Designing a minibinder against a DUF6894 domain-containing protein

The target is a DUF6894 domain-containing protein from Methylobacteriaceae.

Target sequence: MPRYFFDVEDGVRTVDEVGTELEGPQAAALEAIKTMLEIGRFEAVIKNERRLNVLVRNEQGSPIYRTEMLIGAIWFIDEGHGAGSNL

Starting binder: DLLKLLREIMTDSELRLYRAVQHYLNRYKNSEDEGEKAEAARKVYKLIYEMARSPEEFEELLKAFEEEIQ

Structure prediction before any mutation:
């Protein structure tokens, strides 16, 4: 089965040197989305935007798919902002 | 080396957790802000707790992590 590599980036870039054998590019795209969501669950955004992406590379090192999430949050009450709340 | 130990014990179903550990360990090592380092470390602790299958395995993973970030 082909091997795919999943690089994670959110301001810091993490290169996948292990890779994963998957049936094809559609399976790799799904795995990238699942990887993004697995990491994204830790990126609870109370005050700021968070951007996270996963880039899929094939065995030749060529990019074949990219998925990105952007999480933004807005306070509609004054107690949520400027209070030094670092959640 | 935490990542080396994880690769020895993890199953294929845990590859997404492995990538998360790798990412937060990398964020820990590349940050100069103590708050960001503490947050990244907390995520690594939580992830190895989720991946460990026994108290003994958790202790091995924890020891490997703590030695790596000393």
């Amino acid at each position: 089965m082909p091997r795919y590599f999943f690089d994670v980036e959110d301001g810091v870039r993490t290169v996948d040197e292990v890779g994963t054998e998957l049936e094809g590019p559609q399976a790799a795209a799904l795995e990238a989305i699942k990887t993004m969501l697995e990491i994204g669950r830790f990126e609870a955004v109370i005050k700021n935007e968070r951007r996270l992406n996963v880039l899929v590379r094939n065995e030749q090192g060529s990019p074949i798919y990219r998925t990105e999430m952007l999480i933004g949050a807005i306070w509609f009450i004054d107690e949520g902002h400027g209070a030094g709340s670092n959640l | 080396d935490l990542l080396k130990l994880l690769r020895e014990i993890m199953t294929d179903s845990e590859l997404r957790l492995y990538r998360a550990v790798q990412h937060y360990l990398n964020r820990y090592k590349n940050s100069e802000d103590e708050g960001e380092k503490a947050e990244a470390a907390r995520k690594v602790y939580k992830l190895i707790y989720e991946m460990a299958r026994s108290p003994e395995e958790f202790e091995e993973l924890l020891k490997a992590f703590e030695e790596e970030i000393q």

All structures and binding outcomes here are computed predictions, and none is a laboratory measurement.

1. The first mutant changes the binder by L15Y, Y18F and E50F, and is predicted to weaken binding greatly. Y15 stays against target T20 and adds a hydrogen bond to the target's G19 backbone, while F18 loses a faint contact with target V18. F50 gives up the salt bridge to target R41, and the bridge from binder K43 to target E43 also goes. The lost charge pairs may be responsible, but the three changes cannot be separated.

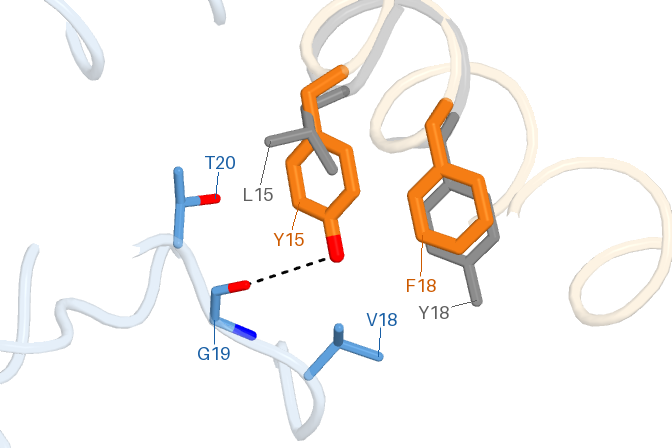
L15Y and Y18F beside target V18, G19 and T20, with old side chains in gray, new ones in orange and target residues in blue. Here and below, any dashes link polar atoms that lie close in one sampled model; the text goes by what most predictions agree on, which may be fewer bonds.

2. R7E with Q22D leaves predicted binding about the same. E7 only grazes target V18, where the arginine rested. The shorter D22 still meets target T14 but loses the hydrogen bond to the target's V15 backbone, so neither of the original interactions seems essential.

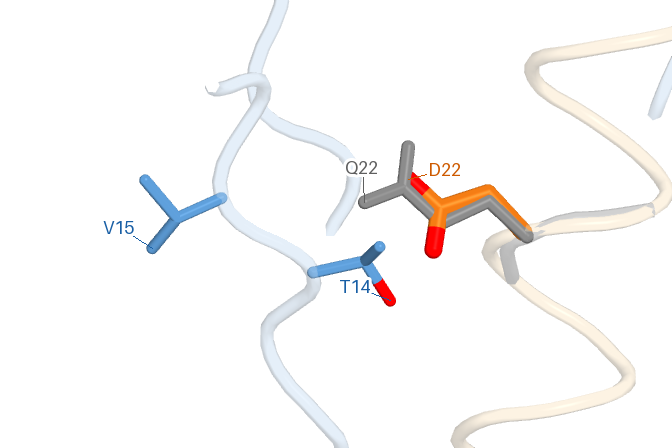
Q22D beside target T14 and V15.

3. R19S and R27N bring a predicted loss. Binder R19 lies against target F6 and T35, hydrogen-bonds to T20 and T35, and pairs with E31; serine keeps only a contact with T35. N27 still touches target V12 but cannot replace the salt bridges to D10 and E43. Short, neutral side chains probably leave too much of this acidic surface unengaged.

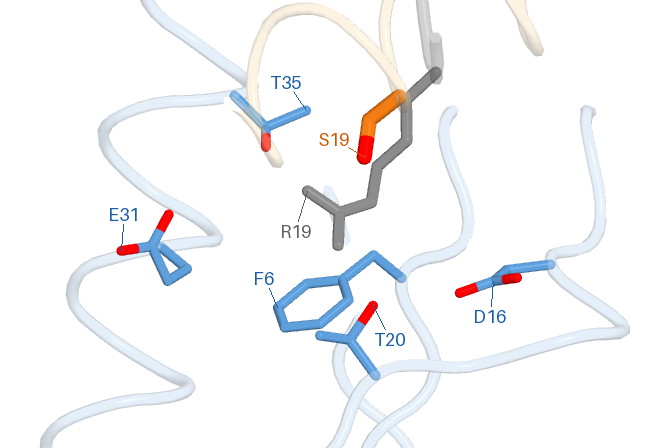
R19S with target F6, T20, E31 and T35.

4. Combining L15R and Y45E is predicted to strengthen binding. R15 touches target T20 as the leucine did, position 45 has no lasting target contact either way, and binder R7 leaves target V18. These contacts do not explain the gain, although arginine may suit the acidic neighborhood. This mutant replaces the starting design as the current lead.

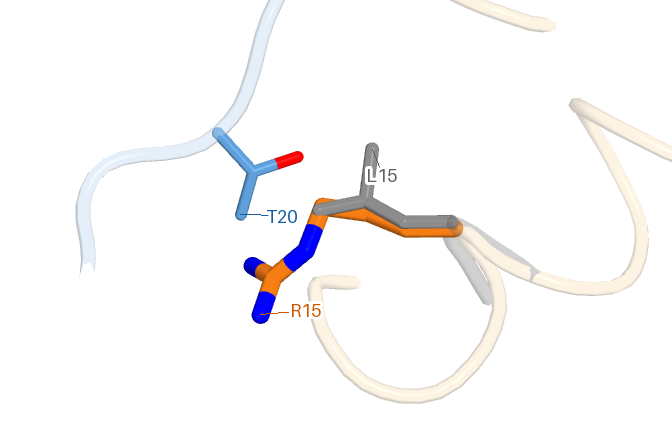
L15R next to target T20.

5. With K43I and L47T, predicted binding is essentially unchanged. I43 stays against target F42 but loses the salt bridge to target E43, and the smaller T47 hardly reaches F42. Both that bridge and the leucine's bulk appear dispensable, and the current lead stays as it is.

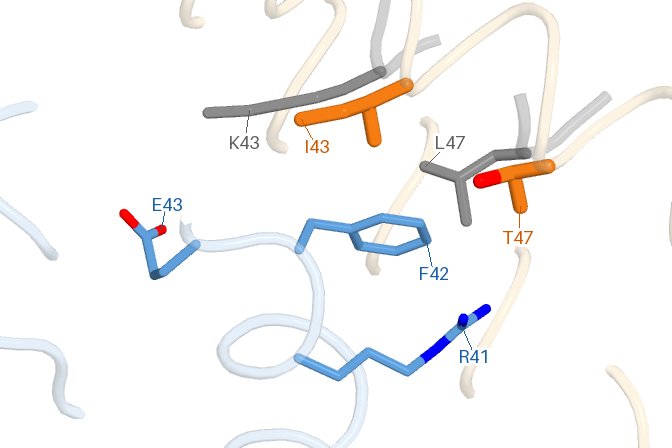
K43I and L47T near target R41, F42 and E43.

6. Pairing K43I with E50G gives a large predicted loss. I43 behaves as before, while G50 has no lasting target contact, so the salt bridge to target R41 disappears. Binder R27 also leaves target V12. Since K43I is tolerated in mutant 5, E50G is the likelier cause, through the missing charge or glycine's tendency to destabilize helices.

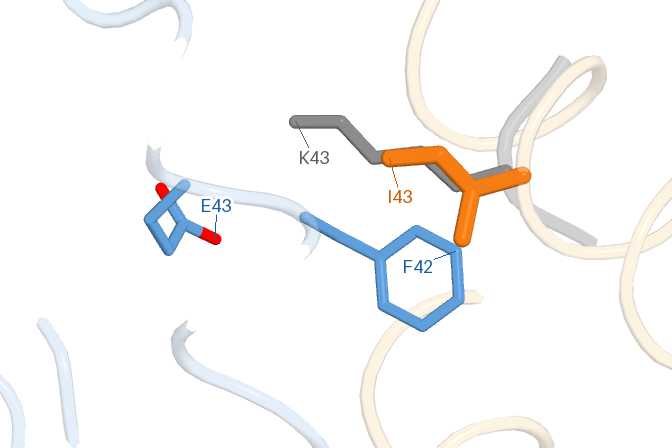
K43I beside target F42 and E43.

7. L47W plus E50H is predicted to diminish binding sharply. W47 keeps the contact with target F42 and adds a hydrogen bond to target E38, but H50 loses the bridge to target R41, and binder Y24 comes away from F42. The broken bridge is again a suspect, though the bulky tryptophan may also disturb its neighbors.

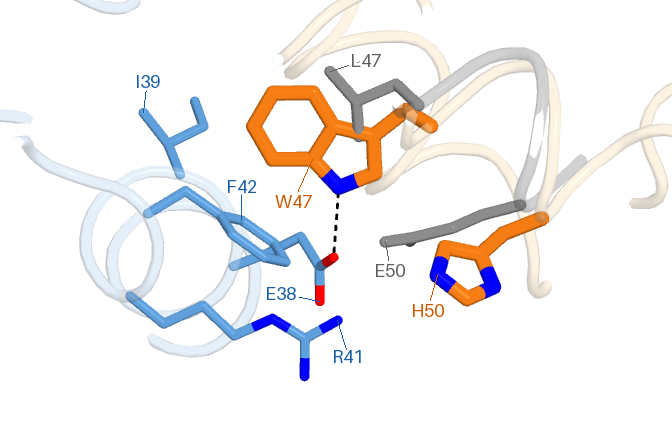
L47W and E50H with target E38, I39, R41 and F42.

8. R16P and L47V produce a predicted gain. Binder R16 pairs with target E31 but also sits close to the positive target K34. Proline sheds both interactions while still resting on target K34, T35 and E38, and its place near the start of the second helix is one where proline is often tolerated. V47 keeps touching target F42, now joined by binder L17 and E50. Less repulsion and a shifted fit may both help, and the mutant becomes the current lead.

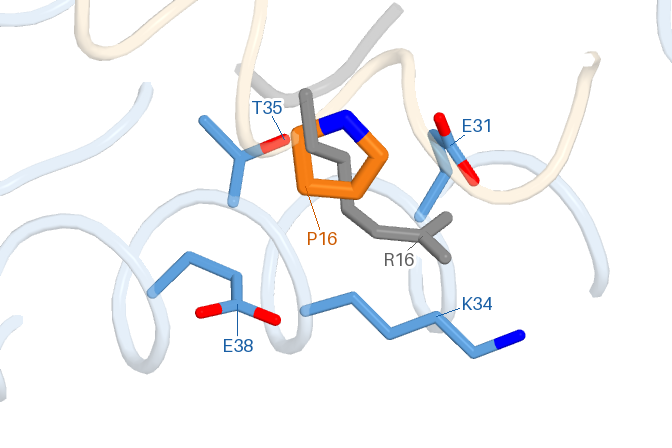
R16P among target E31, K34, T35 and E38.

9. Introducing N26F and E50K is predicted to weaken binding severely. F26 lies along target V12, R13 and T14 but cannot make asparagine's hydrogen bonds to the R13 backbone and T14. K50 puts a positive charge beside target R41, turning an attraction into a likely repulsion. Either change could account for the result.

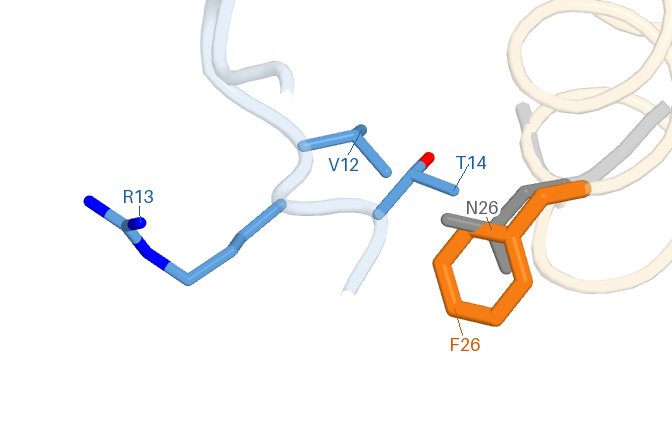
N26F alongside target V12, R13 and T14.

10. For R19K with K46Y, the predicted loss is large. K19 retains most of arginine's interactions, including the bridge to target E31, but drops the hydrogen bond to target T35. Y46 stays on target F42 while binder L17 and E50 lose touch with it, and binder R15 gains a bridge to E31. Such modest shifts do not readily explain the size of the loss.

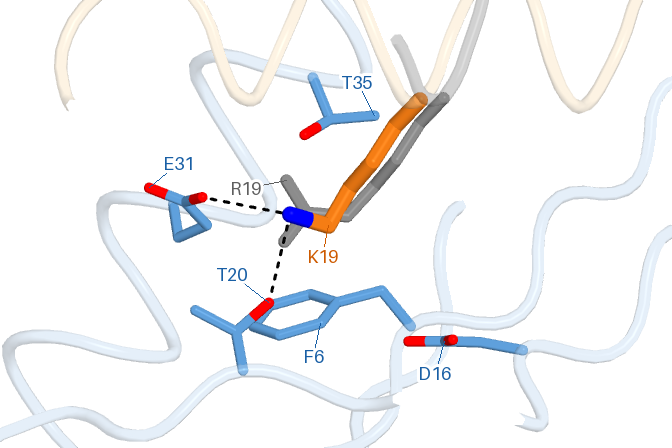
R19K with target F6, T20, E31 and T35.

11. Q22H, E39R and V47G together are predicted to boost binding. H22 keeps the contact with target T14, and R39 reaches target N86, where the glutamate only brushed target R50. G47 largely withdraws from target F42, which now meets binder A20. Binder R15 also pairs with target E31, and binder R7 returns to target V18. The gain may come from this broader resettling, with no single change isolated, and all three enter the current lead.

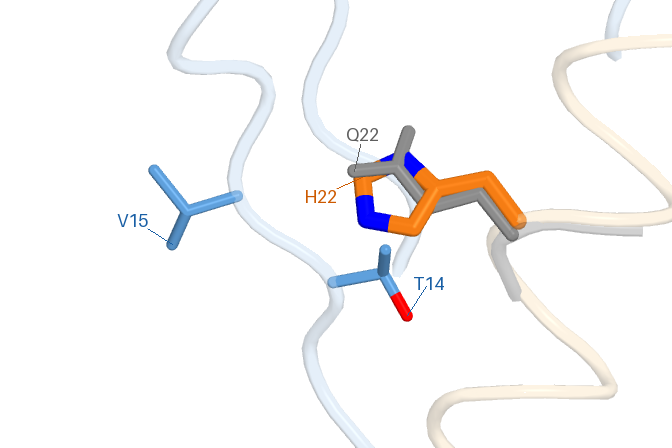
Q22H beside target T14 and V15.

12. R7W and A20I lead to a steep predicted loss. W7 touches target V18 as the arginine did. I20 reaches target E38 and I39 as well as F42, but binder L17 loses E38, binder Y24 loses I39, and binder R15 loses its bridge to target E31. One reading is that isoleucine wedges the helix away from a surface that alanine fits closely.

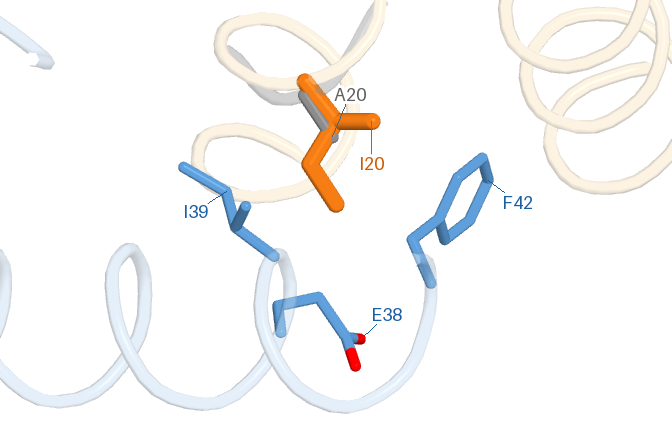
A20I facing target E38, I39 and F42.

13. The triple change P16Y, R19Y and E50I is predicted to diminish binding greatly. Y16 keeps proline's contacts and adds a backbone hydrogen bond to target E31. Y19 stays on target F6 and T35 and hydrogen-bonds to target D16. However, binder positions 15 and 19 both lose their bridges to E31, and I50 no longer engages target R41. The new hydrogen bonds apparently cannot make up for these charge pairs.

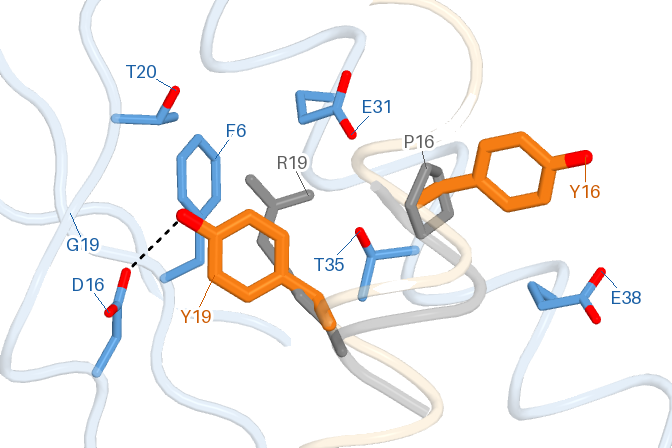
R19Y and P16Y with target F6, D16, T20, E31, T35 and E38.

14. R27Y with E50W is predicted to weaken binding. Y27 keeps touching target V12 but forfeits the bridges to target D10 and E43, and W50 trades the bridge to target R41 for contact with F42. That aromatic contact might be why the loss is smaller than in the other mutants that replace binder E50.

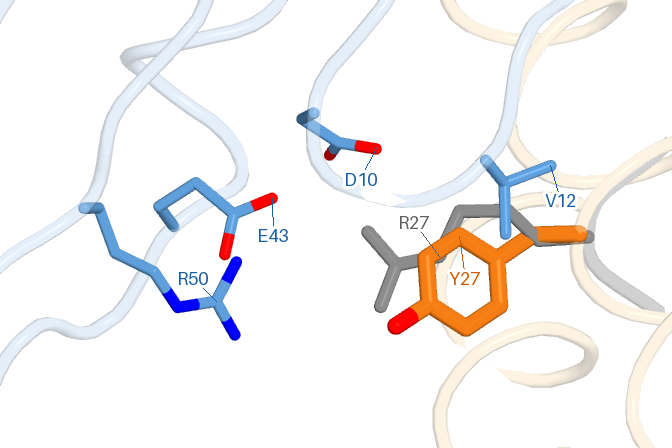
R27Y near target D10, V12, E43 and R50.

15. R19W and H23L result in a large predicted loss. W19 covers target F6, D16 and T35 without any of arginine's hydrogen bonds or its salt bridge. L23 touches target V8 and I39 but loses histidine's hydrogen bonds to target D10 and T14, and binder N26 lets go of the target's R13 backbone. Hydrophobic contact alone seems a poor substitute for this polar network.

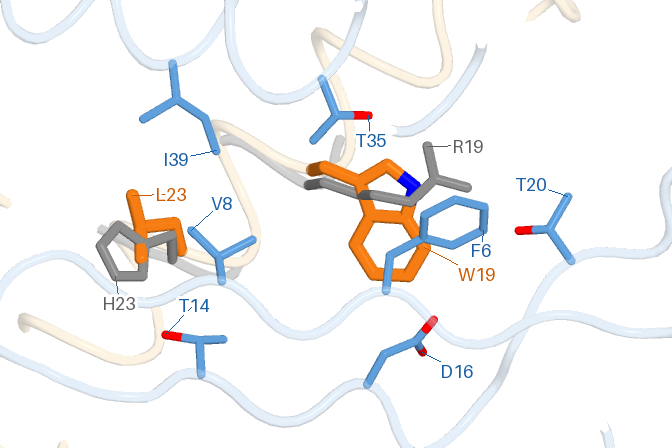
R19W and H23L with target F6, V8, T14, D16, T35 and I39.

16. R39Q and K46R make no appreciable difference to predicted binding. Q39 loses contact with target N86, which suggests that contact matters little. R46 behaves like the lysine, lying against target F42 with its charge near target R41. The bridge from binder R15 to target E31 also goes, at no evident net cost.

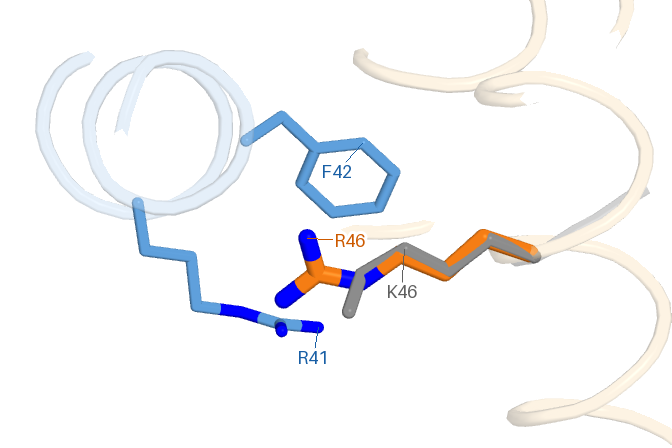
K46R beside target R41 and F42.

17. After Y24T and R27S, predicted binding holds steady. T24 keeps a hydrogen bond to target E43 but lacks the ring's contacts with target I39 and F42, and binder A20 picks up I39. S27 loses the bridges to target D10 and E43, but also removes a positive charge near target R50, which may offset this. The result hints that the losses in mutants 3 and 14 owe more to the changes at binder positions 19 and 50.

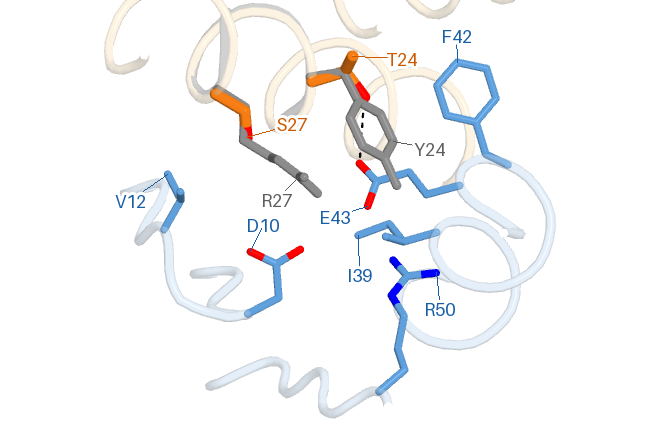
Y24T and R27S with target D10, V12, I39, F42, E43 and R50.

18. R19Y combined with K46V is predicted to leave binding about level. Y19 gives up the bridge to target E31 but stays against target F6 and T35 and hydrogen-bonds to target D16 and T20. V46 keeps the contact with target F42 and removes a like charge near target R41. Tyrosine thus seems able to stand in for arginine here, although the two changes could be compensating for each other.

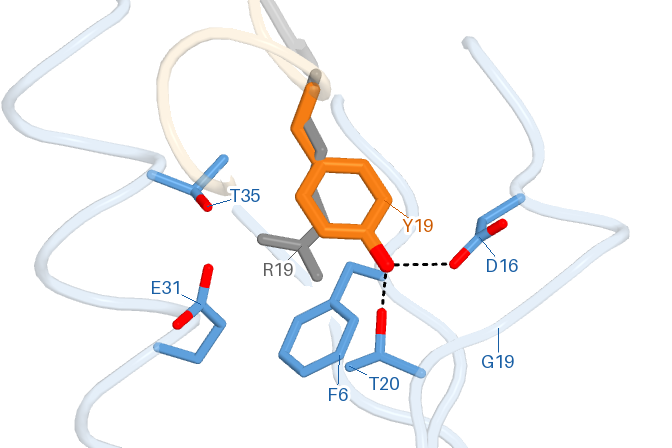
R19Y with target F6, D16, T20, E31 and T35.

The best design overall is mutant 11, which carries L15R, R16P, Q22H, E39R, Y45E and L47G and is predicted to bind far more strongly than the starting binder.

Final sequence: DLLKLLREIMTDSERPLYRAVHHYLNRYKNSEDEGEKARAARKVEKGIYEMARSPEEFEELLKAFEEEIQ

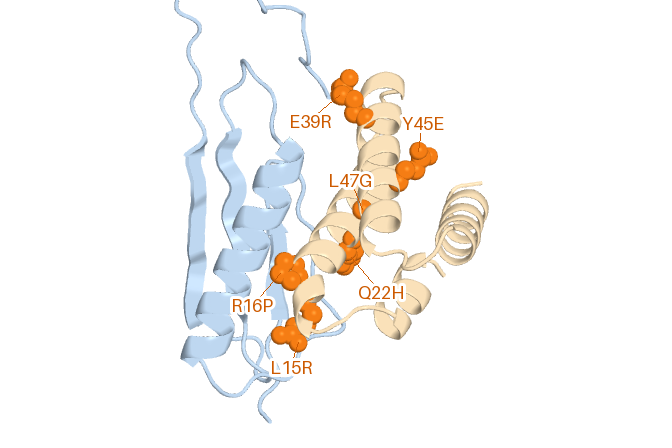
The whole final complex, with the target in pale blue, the binder in pale orange and side chains that differ from the start as orange spheres.

The predictions favor a binder whose second helix carries most of the interface, supported by a glutamate at position 50 on the third helix that pairs with target R41. That glutamate is the most consistent signal: every mutant replacing it shows a predicted loss, although each has other changes too. Binder position 19 appears to need a side chain that both covers target F6 and T35 and makes hydrogen bonds, meaning arginine or, in one setting, tyrosine. Mutants with serine, lysine or tryptophan there are all predicted to bind less well. At binder positions 23 and 26, the predictions favor histidine and asparagine, which hydrogen-bond to the target loop from D10 to T14.

Facing the target helix from K34 to F42, compact side chains are favored: proline at binder position 16, alanine at 20 and as little as glycine at 47. Arginine at 15 accompanies a predicted gain, while binder positions 22, 24, 27, 39, 43 and 46 tolerate at least some substitution. The predictions argue against removing or reversing the charge at 50, adding bulk at 20 or 47, and exchanging the hydrogen bonds at 19, 23 and 26 for purely hydrophobic contact.